Client: The target is a DUF5063 domain-containing protein from Chitinophagaceae, possibly just one domain of it. Its sequence: MTIDKLIEADSFVDFLKSVRDFCDFVENGKNDNNVAFLRLTQSHLQSLYFGGQKLQFVDLNYNLDFEEIMTKTQLDNILNRLADRLFNRFYWVIFEPSKDSGIEPVCGDLLDDLGDIYKDLKNSLLLFDKGTPAEIESAVWTFKWGFDNHWGNHCINATYALHYFIQGAA

My starting 75-residue minibinder: MRPRVTIFEENDRVYIVVDRFRPYPISINGSVSDLTLEYRDGDYIITLEYNGNLIEIRIDDDGYVYFRRIRRLDR

Predicted starting complex, target first:
Amino acid sequence: MTIDKLIEADSFVDFLKSVRDFCDFVENGKNDNNVAFLRLTQSHLQSLYFGGQKLQFVDLNYNLDFEEIMTKTQLDNILNRLADRLFNRFYWVIFEPSKDSGIEPVCGDLLDDLGDIYKDLKNSLLLFDKGTPAEIESAVWTFKWGFDNHWGNHCINATYALHYFIQGAA
Amino acid sequence: MRPRVTIFEENDRVYIVVDRFRPYPISINGSVSDLTLEYRDGDYIITLEYNGNLIEIRIDDDGYVYFRRIRRLDR
């Protein structure tokens, strides 16, 4: 699919809005109520995952190297703020649950999940907002690739974990 | 304290495990080729081909993972 048609589609516009809303929530959220924070977090992740399922790979016409835009200090500040709001963050998850038995459960970490989702999406969002055709193309491609191979996995696992953490906090 | 990075292939996927304690692995779906791992200025740099595109994965000394698409490979 061509980039112009893809970025004009309602599904992509809605996804991009969900990315902006999630990043703003992580950066600027001021909810003092722990249960409300967990519920809002899960709501954002559900919107991201729903939009992520509709993403498509774009045809690539440019060959660019890109710098990462967000600094380590900026990421650390975000992670510290999130950590202060997560009383219970560890959970058990089966690694690759659709594969044969014999894969041991691993310890999931909700802080790691949210940090990885934020980092992936924020970097791609900042690239998209730089606005050249090459930057937009790369950002759109990277949103989809990350859904398939990184942030999407964290998104569904974190949504799963939050279901139980919310029940425990109520 | 440098994170341990382990790369292995199983079930038609490539797994990249970044272990500061017990982090969830990165799982790359589909055929991956030309995977290289090198050390550069304290970071792990993993380069791989995915669907005709070269992808770089950088893992810093705190275990943070960064992705970018480098370029489309010629066919």

What is the site like?

Consultant: It spans target helices bearing K119, D120, W141, W145 and H150, plus loops around F66 and F95. All structures and effects on binding here are model predictions, untested by experiment. Substitutions are always in the binder, the partners named are the target's, and the parent is the best design so far.

Client: Take R22->Q, S27->Q, R58->N and R69->L. R22 and S27 only graze the target, R58 pairs with E68, and R69 lies against L60 and W141, bonding to E137 and the Y62 backbone.

Consultant: The set is predicted to be neutral, so the parent stays. Salt bridges go, but L69 still covers L60 and W141, which may compensate.

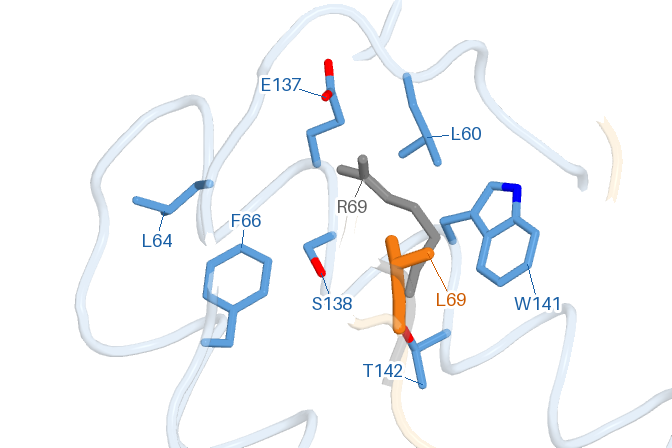
R69->L near target L60, E137 and W141, with the old side chain gray, the new orange and target residues blue. These views use one predicted model apiece and draw its polar contacts as dashes; the text goes by what most predictions agree on, which may be fewer bonds.

Client: What about R13->M, Y15->E, N29->A and I55->M? R13 pairs with E96, Y15 rests on F95 and E96, N29 bonds to N149 through backbone, and I55 meets W141 and W145.

Consultant: The modelled interface holds level, and the parent remains. M13 and A29 disengage and E15 faces like-charged E96, while M55 keeps both tryptophans. Extra contacts from binder F67 may offset the losses.

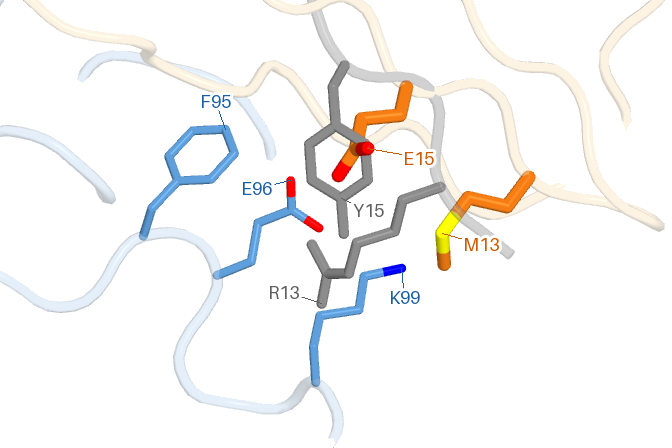
Y15->E and R13->M near target F95, E96 and K99.

Client: And P25->E, in strand 3, where the proline leans on F95?

Consultant: That is predicted to bind better and becomes the parent. E25 itself makes little contact, but binder S27 gains a backbone hydrogen bond with N149, and binder E10 pairs with K99. Removing proline may let the strand settle against the target.

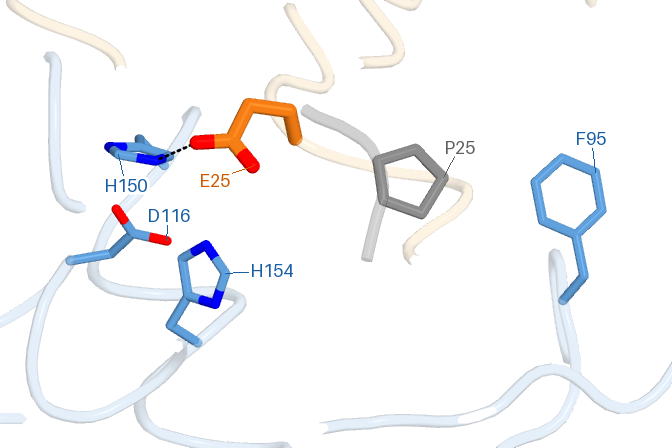
P25->E near target F95, H150 and H154.

Client: How about Y15->R, in strand 2? The tyrosine sits against E96.

Consultant: It is predicted to bind worse and is dropped. No reliable binding arrangement emerges, so contacts cannot explain why.

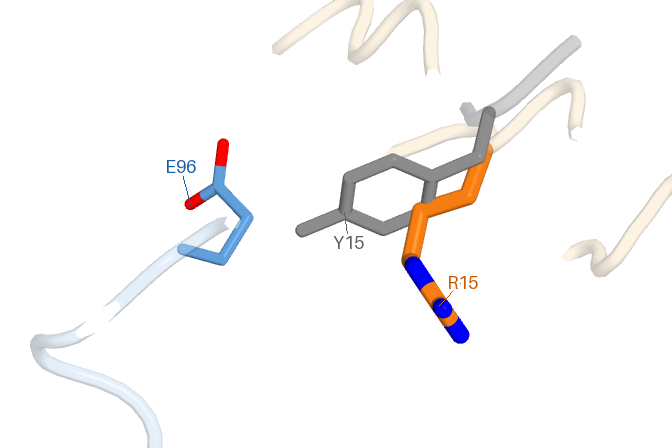
Y15->R near target E96.

Client: And S27->Q? The serine shares that backbone bond with N149.

Consultant: This is predicted to be neutral and is not kept. Glutamine retains the bond, which involves no side chain.

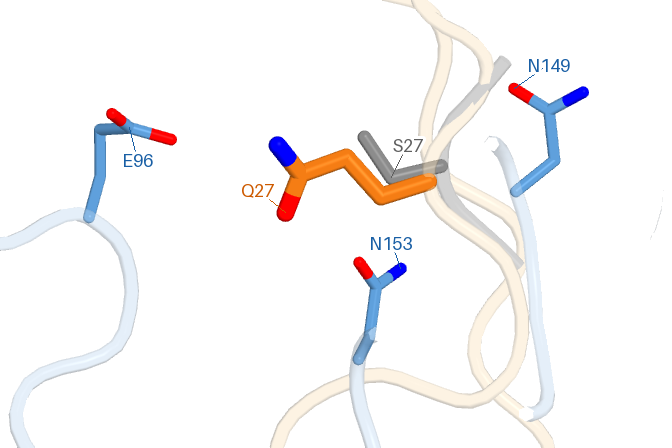
S27->Q near target E96, N149 and N153.

Client: Consider Y24->D, S27->I, F67->Y and R68->K. Y24 has no stable partner, S27 bonds to N149, F67 nestles against D120, W145 and H150, and R68 pairs with E67.

Consultant: The modelled interface improves, and all four carry forward. D24 hydrogen-bonds to H150 and H154, despite nearby acidic D116. Y67 keeps the ring contacts and bonds to D120, while I27 and K68 touch lightly. The new hydrogen bonds plausibly help, though no substitution is isolated.

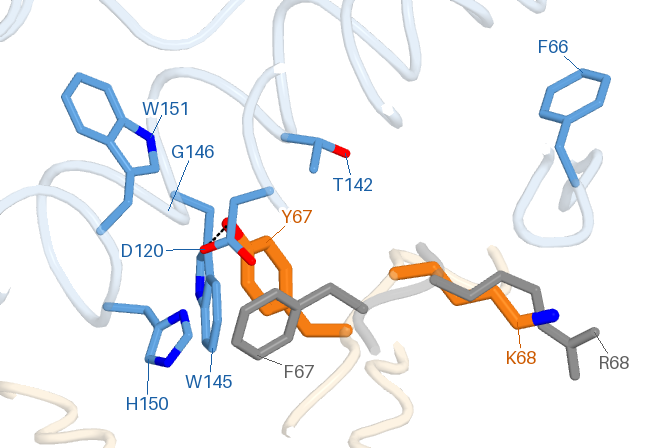
F67->Y and R68->K near target F66, D120, W145 and H150.

Client: What of I55->V, in strand 6, against W141 and W145?

Consultant: It is predicted to be beneficial and joins the parent. Valine keeps W141, and binder R22 now reaches D116 and the D112 backbone. The smaller side chain may allow closer seating.

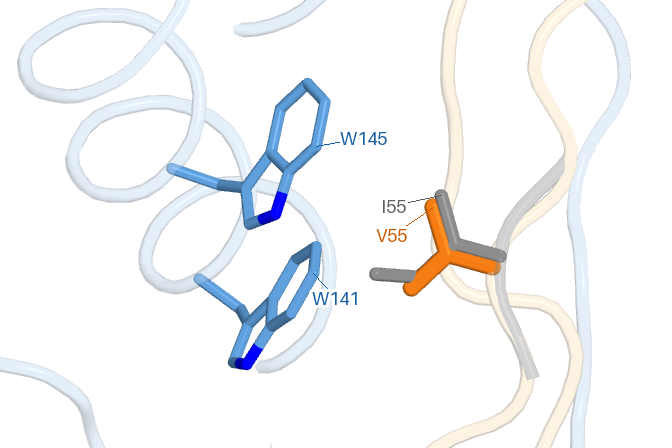
I55->V near target W141 and W145.

Client: Try D24->Y, I28->V, Y50->D and Y67->W. D24 bonds to H150 and H154, I28 touches W145, Y50 touches F57 and W145, and Y67 bonds to D120.

Consultant: The design is predicted to bind far worse and is discarded. W67 still bonds to D120, and V28 and D50 still reach W145, but Y24 trades both histidines for N157. That loss, or tryptophan's bulk, could be responsible.

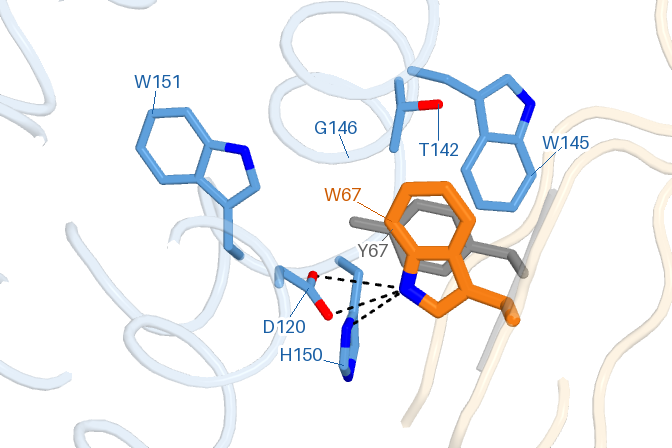
Y67->W near target D120, W145 and H150.

Client: And Y15->R on this parent, where the ring covers F95 and E96?

Consultant: The modelled interface deteriorates sharply, so tyrosine stays. Arginine pairs with E96 but leaves F95, and binder R22 loses bonds to D112 and D116. The salt bridge apparently cannot replace the ring.

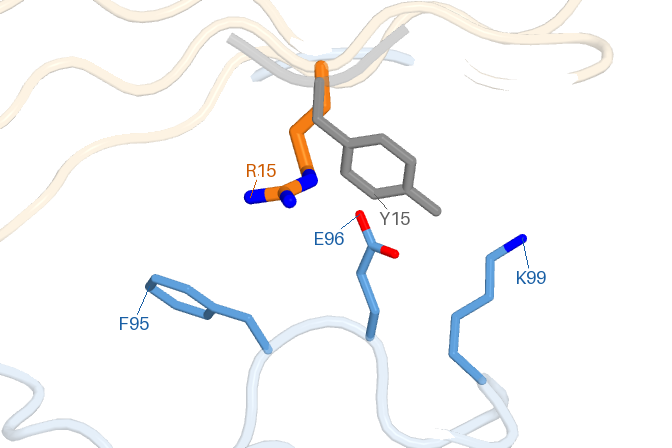
Y15->R near target F95, E96 and K99.

Client: Suppose Y15->R comes with I70->L, whose loop isoleucine touches D65?

Consultant: The pair is predicted to be strongly deleterious and is dropped. R15 again takes E96 without F95, and L70 only brushes D65. The arginine alone could account for this.

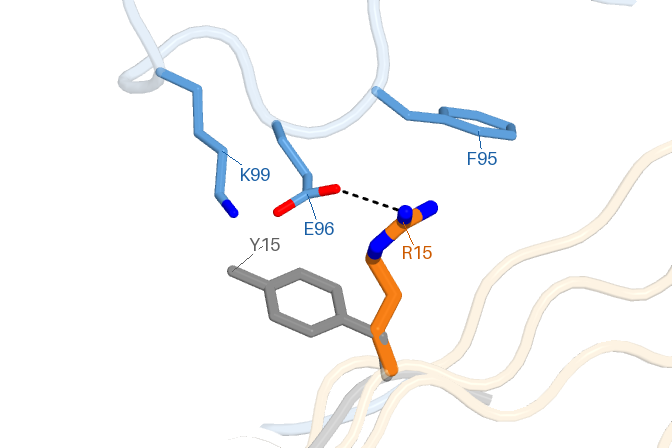
Y15->R near target F95, E96 and K99.

Client: Now R13->N, E25->S, N29->L and R69->F? R13 pairs with E96, E25 touches F95, N29 bonds to D148 and N149, and R69 holds L60, Y62, E137 and W141.

Consultant: These are predicted to bind far worse, leaving the parent unchanged. S25 keeps F95, but N13 and L29 lose their bonds, and F69 merely skims the loop around D65. Those combined losses probably explain it.

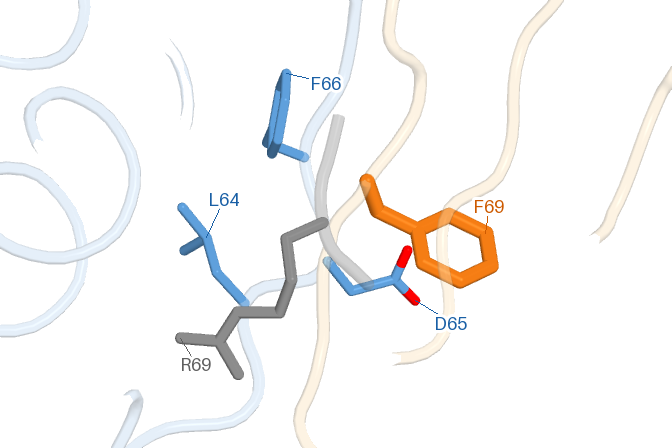
R69->F near target L64, D65 and F66, with the old binder laid onto the new pose.

Client: What does E25->L do, given that the glutamate touches F95?

Consultant: The modelled interface deteriorates greatly, and glutamate stays. Leucine also touches F95, but binder Y15 loses that ring and binder R22 shifts off D112. Leucine may displace its neighbours, though the contacts leave this uncertain.

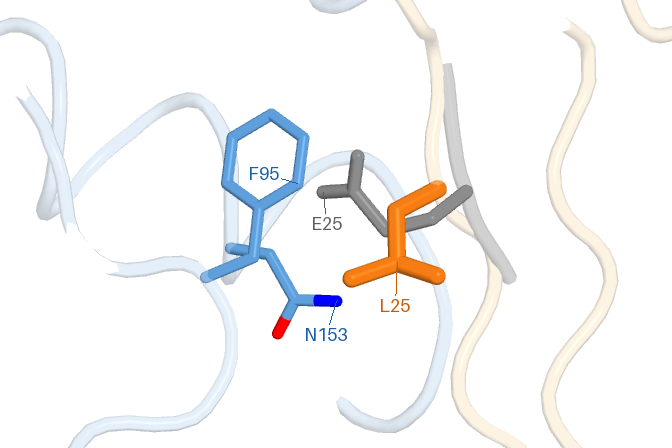
E25->L near target F95 and N153.

Client: Take R22->K, I28->Q, Y50->I and Y66->E. R22 pairs with D112 and D116, I28 and Y50 flank W145, and Y66 lies along E68 and K119.

Consultant: The set is predicted to be highly deleterious and is discarded. The binder finds no dependable placement, so the cause is unresolved.

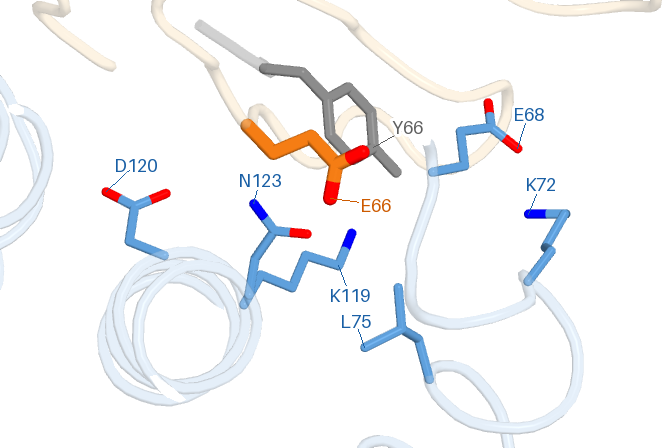
Y66->E near target E68, K72 and K119.

Client: How about Y15->R with Y50->H? The tyrosines cover F95 and E96, and F57 and W145, respectively.

Consultant: That is predicted to bind worse and is not kept. H50 hydrogen-bonds to W145, while R15 again abandons F95, the likelier culprit given its earlier results.

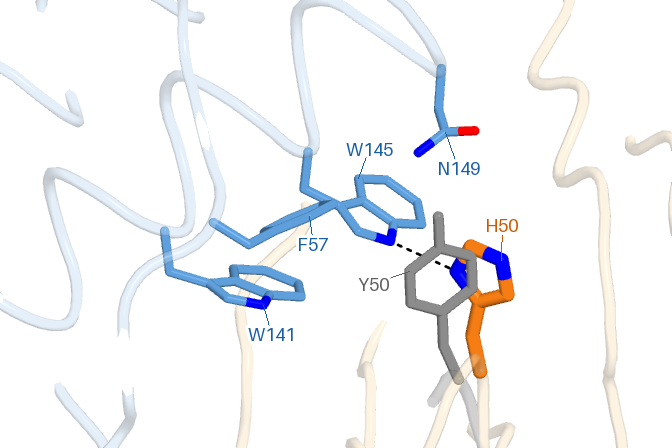
Y50->H near target F57, W141 and W145.

Client: And Y64->R, in strand 7? The ring lies among K72, L75, L79 and K119.

Consultant: The modelled interface deteriorates, so the parent stands. Arginine pairs with D76 and keeps L75, but loses L79 and approaches positive K72. An uncharged ring seems better suited to this partly greasy patch.

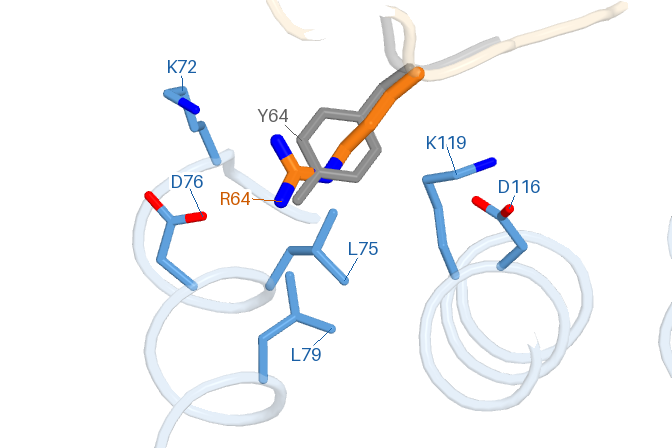
Y64->R near target K72, L75, D76 and L79.

Client: What about F8->Y with Y50->H? F8 grazes K99, and Y50 contacts F57 and W145.

Consultant: This is predicted to bind better and becomes the parent. Y8 only skims F95, H50 hydrogen-bonds to W145, and binder K68 and R71 gain backbone bonds to F66 and D65. These bonds may help, but neither substitution is tested alone.

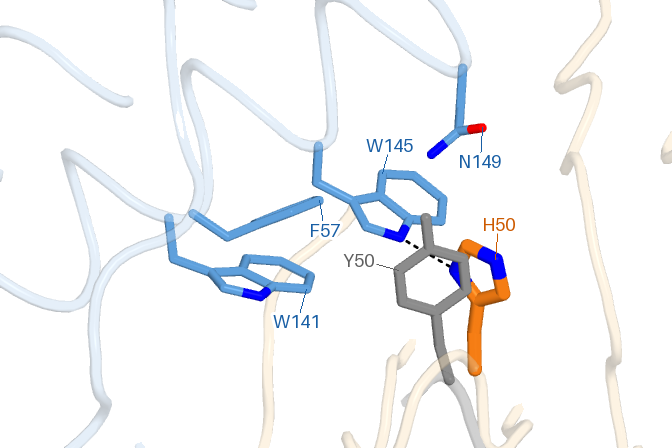
Y50->H near target F57, W141 and W145.

Client: Consider Y15->N, I28->Q, Y67->L and K68->T. Y15 holds F95 and E96, I28 touches W145, Y67 bonds to D120 beside H150, and K68 bonds to the F66 backbone.

Consultant: They are predicted to bind far worse and are dropped. The binder shifts: N15 and Q28 leave their partners, L67 keeps only T142 and W145, and T68 bonds to F66 through backbone. Losing both rings probably contributes.

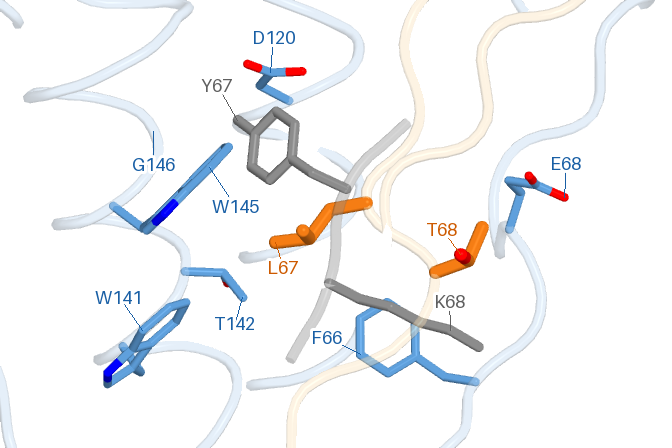
Y67->L and K68->T near target F66, D120, T142 and W145.

Client: And I57->V, V65->A, R69->K and I70->Y? I57 grazes W145, V65 bonds to K119 through backbone, R69 holds L60, Y62, E137 and W141, and I70 touches D65.

Consultant: The modelled interface deteriorates markedly, so none is kept. V57 and A65 preserve their contacts, but K69 loses Y62 and E137, and Y70 leaves D65. Arginine's bonds may matter, yet the earlier design with L69 tolerates their loss, so blame is uncertain.

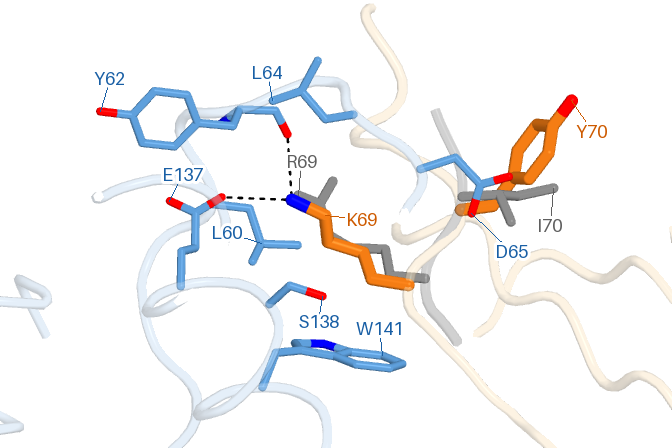
R69->K and I70->Y near target L60, Y62, D65 and E137.

Client: Which design is best overall?

Consultant: The one carrying F8->Y, Y24->D, P25->E, S27->I, Y50->H, I55->V, F67->Y and R68->K. It is predicted to bind far better than the start, with a confidently modelled interface: MRPRVTIYEENDRVYIVVDRFRPDEIIINGSVSDLTLEYRDGDYIITLEHNGNLVEIRIDDDGYVYYKRIRRLDR

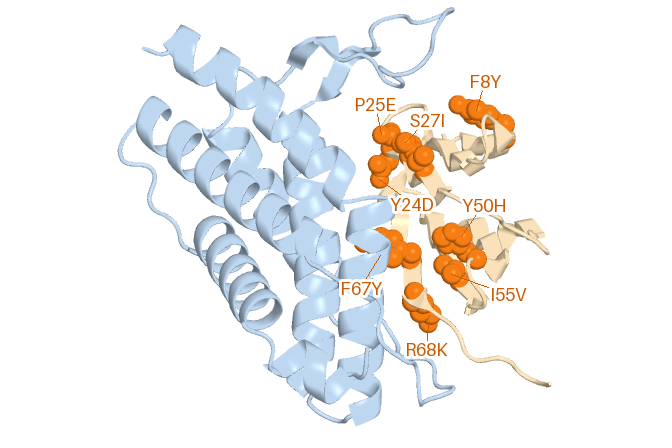
The final complex, with target pale blue, binder pale orange and side chains differing from the start as orange spheres.

Client: So what does this target want?

Consultant: The predictions favor nonpolar cover for target W141 and W145, from binder I26, I28 and a compact V55. They favor tyrosine at binder 15 against F95 and E96, and at 64 against L75 and L79. Glutamate suits position 25 better than proline or leucine.

With evidence only from combined substitutions, they also favor binder Y67 bonding to D120, D24 to the target histidines, H50 to W145, and R69 spanning W141 and E137.

Avoid trading the rings at 15 or 64 for arginine, even when it gains a salt bridge, and watch neighbouring contacts: several designs predicted to bind worse also loosen binder R22 from target D112 or D116.